Side-chain replacements in a nanobody against ribosomal protein L7ae

The target is the 50S ribosomal protein L7ae from Veillonellaceae.

Target sequence: MTLEDLKQSSAVVGMKETQRAVEKKMAQCVFVASDCDEEIIQFLNNICIQYGVPIISSFTKKEIGRACHIKVKASACAVIDFR

Starting nanobody, numbered sequentially along the chain: QVQLVESGGGLVQAGGSLRLSCGASGTIDEILVMGWYRQASGKQRELVASIDSVGFIEYADSVKGRFTISRDNAKNTVYLQMNSLKPEDTAVYYCKAAVWVRDEFQKYWGQGTQVTVSS

Here is the predicted structure of the unmutated complex.
């Protein structure tokens, strides 16, 4: 899953929104920023393992924010619908 | 607005047991992770044990098999049962919580409680 794939997808943005999407089994994939708080990264990894959701942690807050079509940085986002 | 209150520290002989408690109070939407860190004199603060909202638990290698972390979700309280205590467990123990407050991720520390294990 690349940033270009994220740009083309329907996604929710924000750490809390991402957590809720995973818990509601709506998330197809999660992006968590490589430069956010280590505890956020660890928590999202754990919840994604619990719910069987792929997680990618190789992109910065700025890159994720841009890919999610917002003017601000994003700590995390969840892809809801690839198509 | 969020307050962590530790209790249960003290002086104990080697081989003894202590149970630490940490209660979280204030306006908290959700507690994501709670845990215990410790800092011995002249050393860096280190993770001892943590438990998250989905049940993942982590222990430092030095305490595995001797310490047990547990959580009472109804009371927003985390416990650390410390058995078979050794002099090297002597430290100030700090509770830490990562939480949602009004849709913001926030981290809080307790004031710390002293644990002293005498030989």
């Amino acid at each position: 899953m690349t940033l270009e794939d994220l740009k083309q997808s329907s996604a929710v943005v924000g750490m809390k929104e991402t957590q809720r999407a995973v818990e509601k089994k709506m998330a197809q994939c999660v992006f968590v920023a490589s430069d956010c708080d280590e505890e956020i990264i660890q928590f999202l990894n754990n919840i994604c393992i619990q719910y069987g959701v792929p997680i990618i942690s190789s992109f910065t807050k700025k890159e994720i924010g841009r890919a999610c079509h917002i003017k601000v940085k994003a700590s995390a986002c969840a892809v809801i619908d690839f198509r | 607005q969020v307050q962590l209150v530790e209790s249960g520290g003290g002086l104990v002989q080697a081989g003894g047991s202590l149970r630490l408690s940490c209660g979280a109070s204030g306006t908290i939407d959700e507690i994501l992770v709670m845990g215990w860190y410790r800092q011995a004199s002249g050393k860096q603060r280190e993770l001892v044990a943590s438990i998250d909202s989905v049940g993942f638990i982590e222990y430092a290698d030095s305490v595995k098999g001797r310490f047990t972390i547990s959580r009472d979700n109804a009371k927003n309280t985390v416990y650390l049962q410390m058995n078979s205590l050794k002099p090297e467990d002597t430290a100030v123990y700090y509770c830490k919580a990562a939480v949602w407050v009004r849709d913001e991720f926030q981290k809080y520390w307790g004031q710390g409680t002293q644990v002293t294990v005498s030989s």

Every structure and binding outcome described here is computed rather than measured.

1. The first round makes D103S, E104R and K107A in CDR3 of the starting nanobody, the initial baseline. Computed binding goes down sharply. In the baseline, D103 forms a salt bridge with target K16, K107 pairs with target D37 and E39, and E104 has no lasting contact. The variant cannot be placed reliably on the target. Losing complementary charges is a plausible cause, though the three effects cannot be separated.

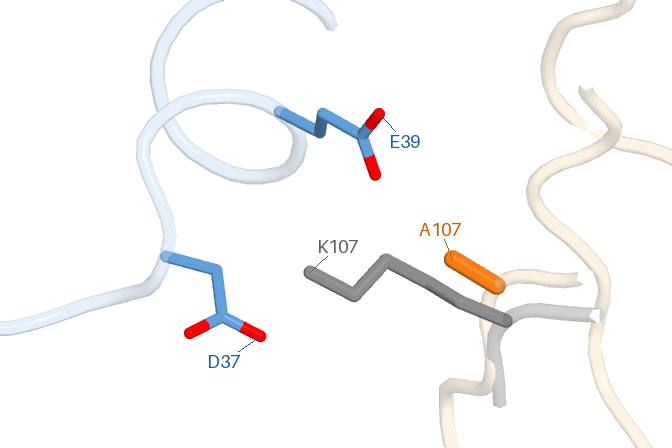
K107A beside target D37 and E39, with the old side chain gray, the new one orange and target residues blue. Only one of the repeated predictions is pictured each time, with dashes for its possible hydrogen bonds; some don't hold up in repeat predictions, and the text doesn't count them.

2. V54L in CDR2, with K96R and A98V in CDR3, comes out behind in the prediction. Leucine keeps the contact with target I47, arginine keeps the salt bridge to target E39, and V98 rests against E39, which alanine only grazed. Elsewhere, however, binder E30 loses its salt bridge to target R20, and binder K107 its bridge to target E39. These indirect losses may outweigh the added contact.

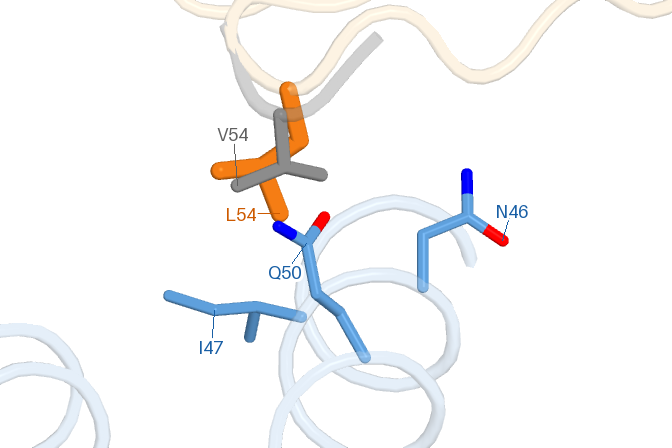
V54L with target N46, I47 and Q50.

3. K107L, alone in CDR3, is predicted to weaken binding greatly. Leucine offers hydrocarbon surface but cannot pair with the acidic target residues D37 and E39 as lysine does, and no dependable binding arrangement emerges. Positive charge appears to matter here.

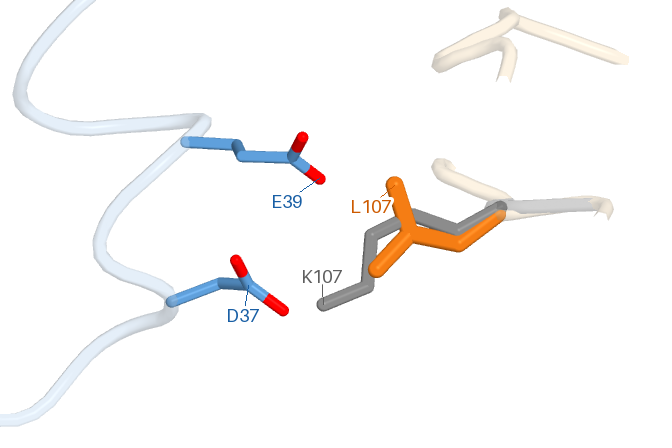
K107L overlaid on the baseline pose, near target D37 and E39.

4. With D29G and E30Y in CDR1 and S53K in CDR2, computed binding falls steeply. Baseline D29 pairs with target K16, E30 pairs with target R20 and hydrogen-bonds to target Q19, and S53 just brushes target F43. The new contacts are uncertain, but removing acids and adding a lysine probably suits this partly basic surface poorly.

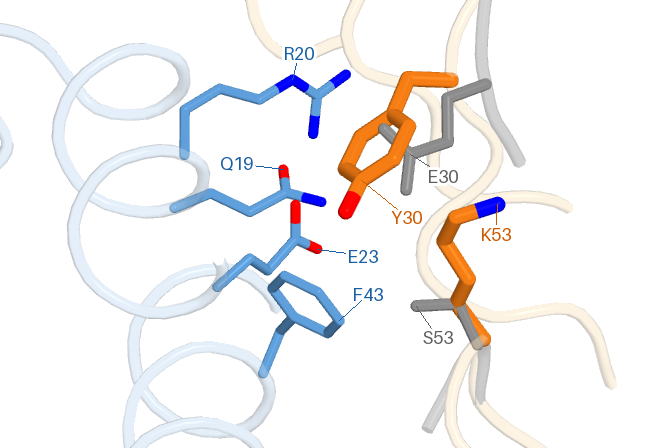
E30Y and S53K overlaid on the baseline pose, with target Q19, R20, E23 and F43.

5. The CDR1 replacement D29H comes out far behind in the prediction. Histidine is bulkier than aspartate and mostly neutral, so it cannot reproduce the salt bridge to target K16. That may be why the variant finds no clear position on the target.

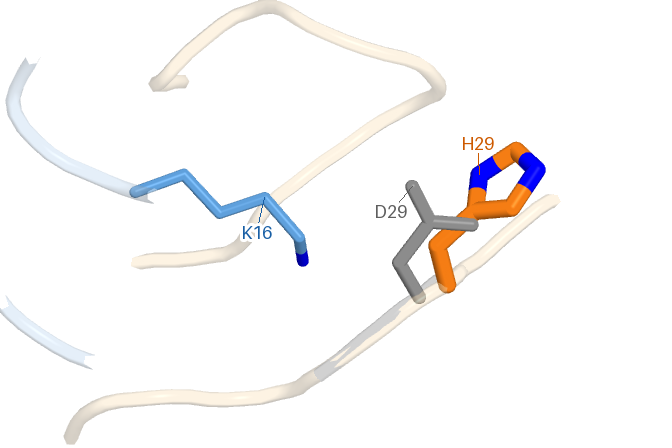
D29H beside target K16.

6. This round combines E30D and L32N in CDR1 with K107E in CDR3, and computed binding goes far down. The variant's placement is unresolved, and each replacement could contribute. Aspartate shortens the reach toward target Q19 and R20, asparagine makes a hydrophobic partner of target F43 polar, and glutamate reverses the charge facing target D37 and E39.

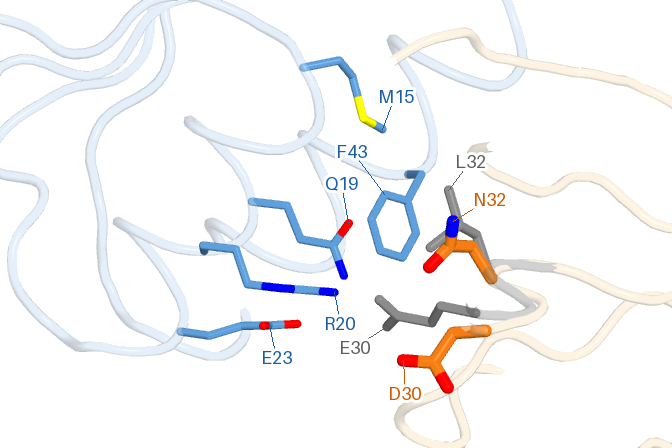
E30D and L32N overlaid on the baseline pose, with target M15, Q19, R20, E23 and F43.

7. F56R in CDR2 is predicted to weaken binding severely. The baseline phenylalanine lies against N46 and I49 of the target, whereas the arginine variant has no trustworthy placement. A flexible, charged side chain seems a poor substitute for the flat, nonpolar ring.

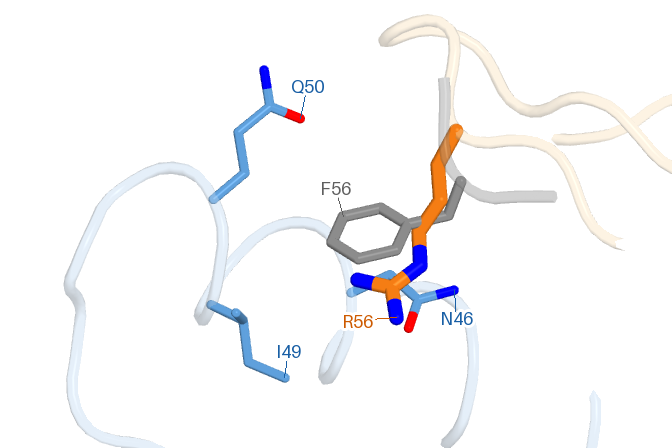
F56R with target N46, I49 and Q50.

8. Computed binding drops sharply with F105I in CDR3. Phenylalanine rests on target D37 and I40, and the contacts of isoleucine cannot be established. Both are hydrophobic, so with the present neighbors the ring's size or shape may be needed to fill this space.

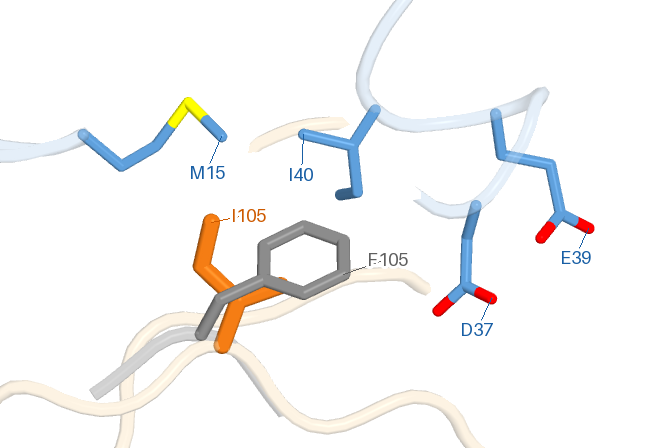
F105I with target M15, D37, E39 and I40.

9. F56W in CDR2 leaves the design far behind in the prediction. Tryptophan is still aromatic, yet the complex becomes poorly defined. Its larger ring system may not fit where phenylalanine meets target N46 and I49.

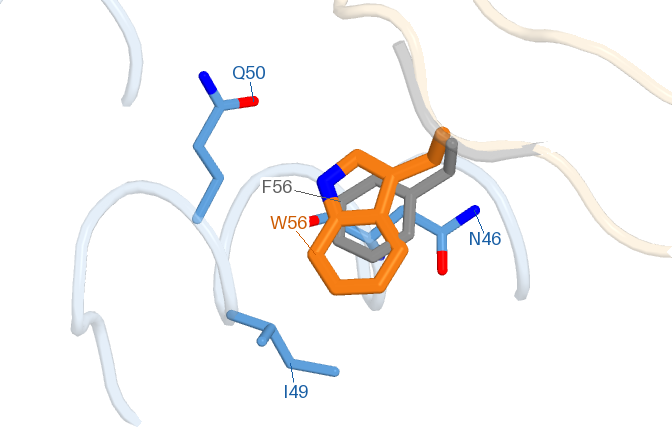
F56W with target N46, I49 and Q50.

10. F56Y, at the same CDR2 position, is predicted to weaken binding greatly. Tyrosine adds only a hydroxyl to the ring that touches target N46 and I49, but again no reliable arrangement results. Together, rounds 7, 9 and 10 suggest little tolerance for extra size or polarity here.

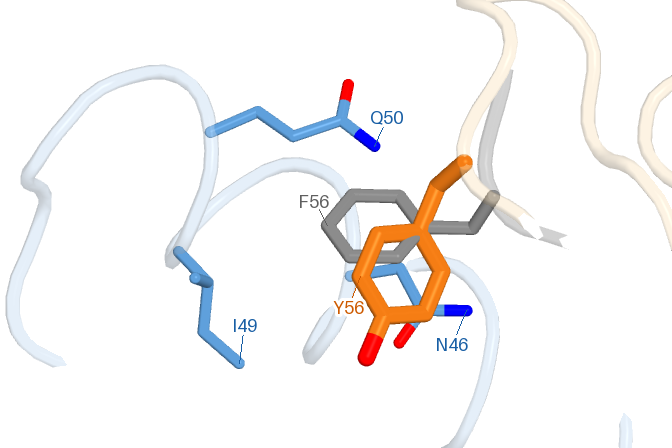
F56Y with target N46, I49 and Q50.

11. With W100F in CDR3, computed binding goes down steeply. Tryptophan covers target M15 and K16 and hydrogen-bonds to target Q19. The variant's contacts are uncertain, but phenylalanine is smaller and has no side-chain donor, which suggests that a bare ring is insufficient.

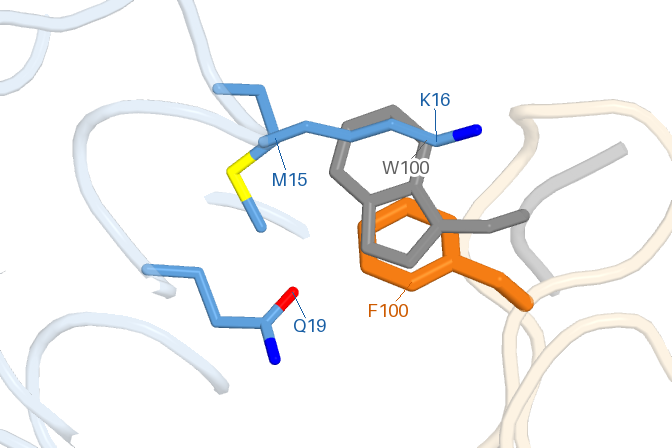
W100F with target M15, K16 and Q19.

12. D29Q and L32P in CDR1, together with F56V in CDR2, come out far behind in the prediction. Glutamine removes the charge paired with target K16, proline constrains the backbone where leucine met target F43, and valine removes the ring beside target N46 and I49. With no dependable structure and several replacements at once, no single cause can be assigned.

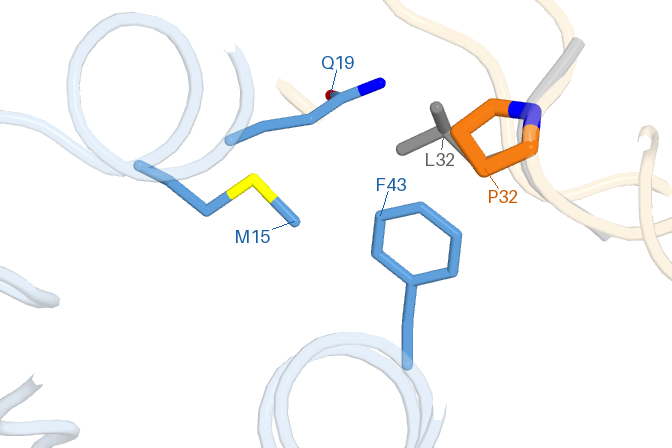
L32P overlaid on the baseline pose, with target M15, Q19 and F43.

13. E30Q in CDR1 is predicted to weaken binding, so the starting sequence is still the baseline. Glutamine could in principle keep the hydrogen bond to target Q19 while easing repulsion from target E23, but it gives up the salt bridge to target R20. Although the variant's placement is unclear, the negative charge seems to be worth more than it costs.

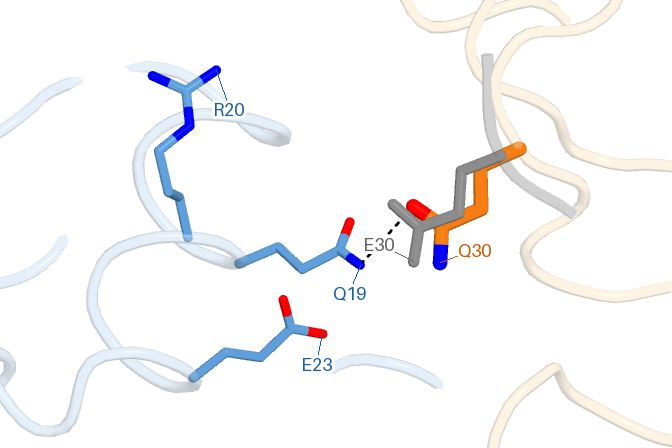
E30Q with target Q19, R20 and E23.

14. With L32M in CDR1 and A98Y and F105V in CDR3, computed binding goes up, and all three enter the baseline. Methionine preserves the contact with target F43. Where alanine only grazed target E39, Y98 lies against target D37, E39 and I40 and hydrogen-bonds to both acids. V105 touches target M15 and I40, whereas phenylalanine touched D37 and I40. Elsewhere, binder E30 leaves target Q19, R20 and E23 to pair with K16, while binder D103 gains a salt bridge to target R20 but nears the like-charged target E17. Tyrosine may compensate for the ring lost at position 105, which would explain the contrast with round 8, but no variant isolates its contribution.

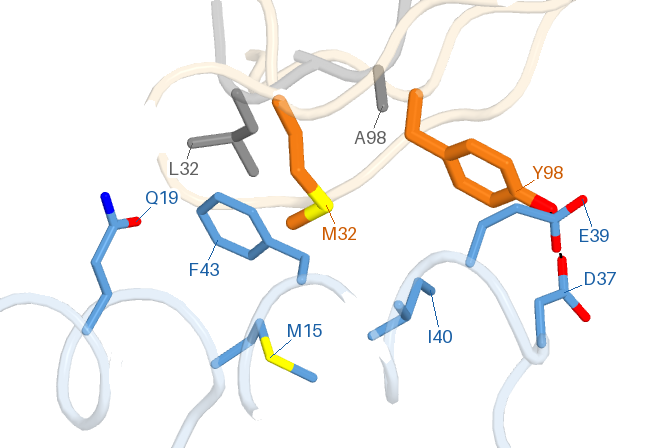
A98Y and L32M with target M15, Q19, D37, E39, I40 and F43.

15. D52G and S53Y in CDR2, with W100S in CDR3, fall far behind the new baseline in the prediction. In that baseline, D52 touches target F43 and hydrogen-bonds to target N46, S53 skims F43, and W100 covers target M15 and K16. The variant cannot be positioned with confidence. Stripping back two contacting side chains and enlarging a small one could each be costly.

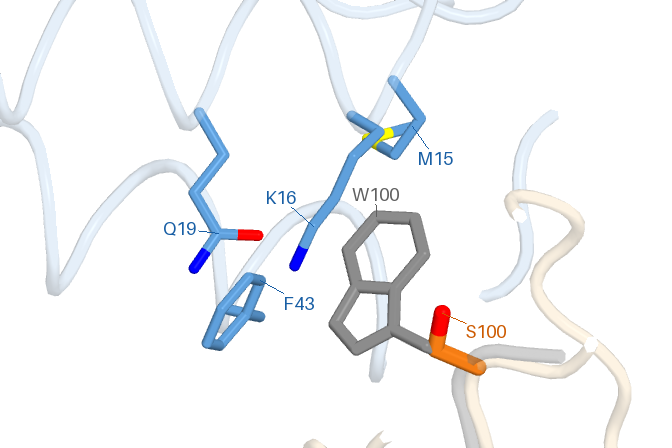
W100S overlaid on the baseline pose, with target M15, K16, Q19 and F43.

16. S53N, alone in CDR2, sends computed binding far down. Asparagine makes fuller contact with target F43 than serine does, but the neighboring binder residue D52 loses its hydrogen bond to target N46. Extra bulk at position 53 may disturb the loop, a reading also consistent with the lysine and tyrosine variants.

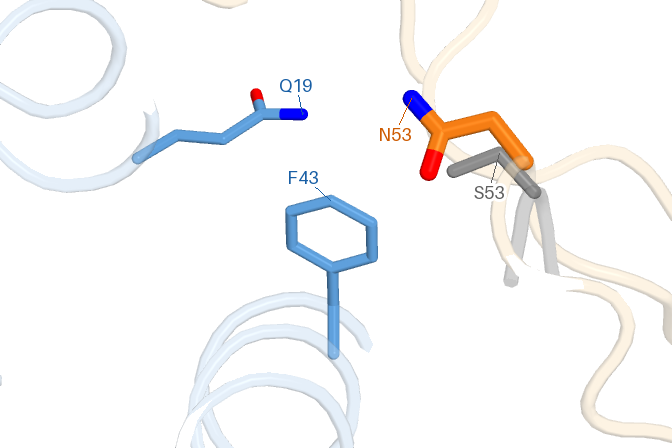
S53N with target Q19 and F43.

17. W100Y in CDR3 is predicted to strengthen binding and joins the baseline. The outgoing tryptophan touches target M15 and K16 but, since round 14, no longer hydrogen-bonds to target Q19. Tyrosine keeps both contacts and also reaches Q19, forming a hydrogen bond. Binder E30 regains its own bond to Q19, while binder D103 loses its salt bridge to target R20. Set beside round 11, on the earlier baseline, this suggests that the position favors a ring bearing a hydrogen-bonding group.

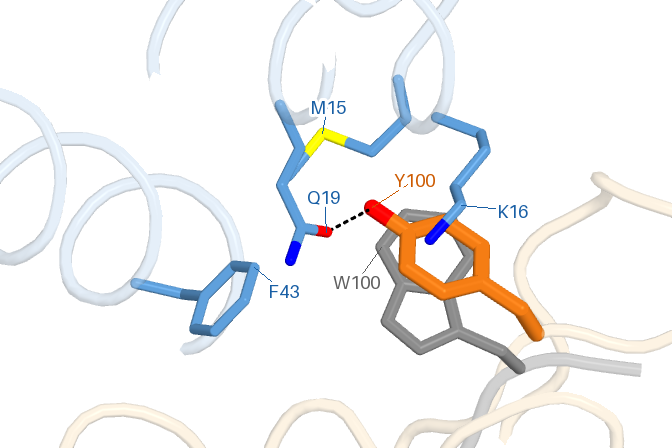
W100Y with target M15, K16, Q19 and F43.

18. This round combines F56L in CDR2 with D103K and K107D in CDR3, and computed binding goes down sharply. In the baseline, F56 rests on target N46, D103 lies against target K16 near E17, and K107 pairs with target D37. The new contacts are unresolved. Lysine at 103 might trade repulsion from target E17 for repulsion from K16, aspartate at 107 would face another acid, and the lost ring may add to the cost. None of the three is kept.

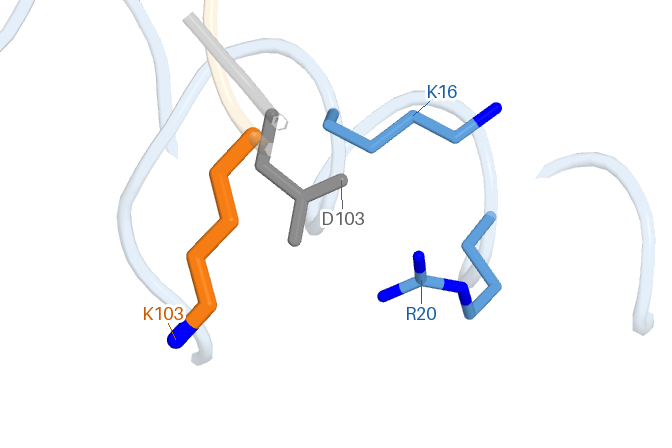
D103K overlaid on the baseline pose, with target K16 and R20.

The best design overall is that of round 17, carrying L32M, A98Y, W100Y and F105V. It comes out far ahead of the start in the prediction, and its interface is modelled with moderate confidence.

Final nanobody: QVQLVESGGGLVQAGGSLRLSCGASGTIDEIMVMGWYRQASGKQRELVASIDSVGFIEYADSVKGRFTISRDNAKNTVYLQMNSLKPEDTAVYYCKAYVYVRDEVQKYWGQGTQVTVSS

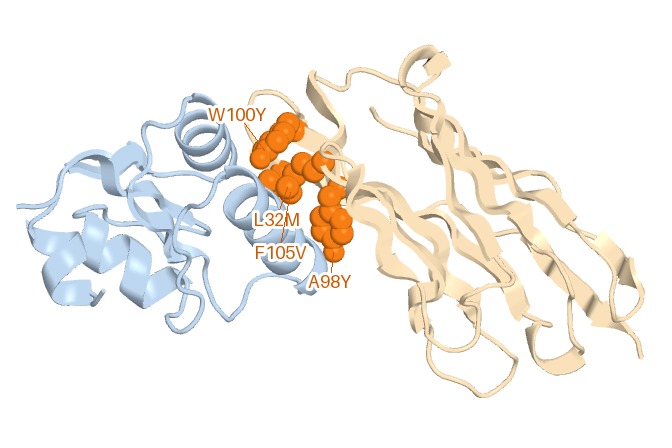
The whole final complex, with the target pale blue, the binder pale orange and side chains that differ from the start as orange spheres.

Against this target, the predictions favor complementary charges around a set of hydrophobic and aromatic contacts. At the acidic target residues D37 and E39, they favor lysines at binder positions 96 and 107, with hydrogen bonds from binder Y98 and framework Y37. At target M15, K16 and Q19, they favor glutamate at binder position 30 and a hydrogen-bonding ring at 100, where tyrosine fares best of those tried. Binder D29 also appears worth keeping, although its initial salt bridge is not among the final contacts.

Along the target helix bearing F43, N46 and I47, the favored binder has hydrophobic M32 and V54, a hydrogen bond from D52, a small serine at 53 and phenylalanine at 56. Binder V105, beside target M15, is supported only in combination with M32 and Y98. The predictions argue against removing or reversing the charge at 107, neutralizing the CDR1 acids, enlarging position 53, replacing F56 even with another aromatic residue, and leaving position 100 without a polar group on its ring.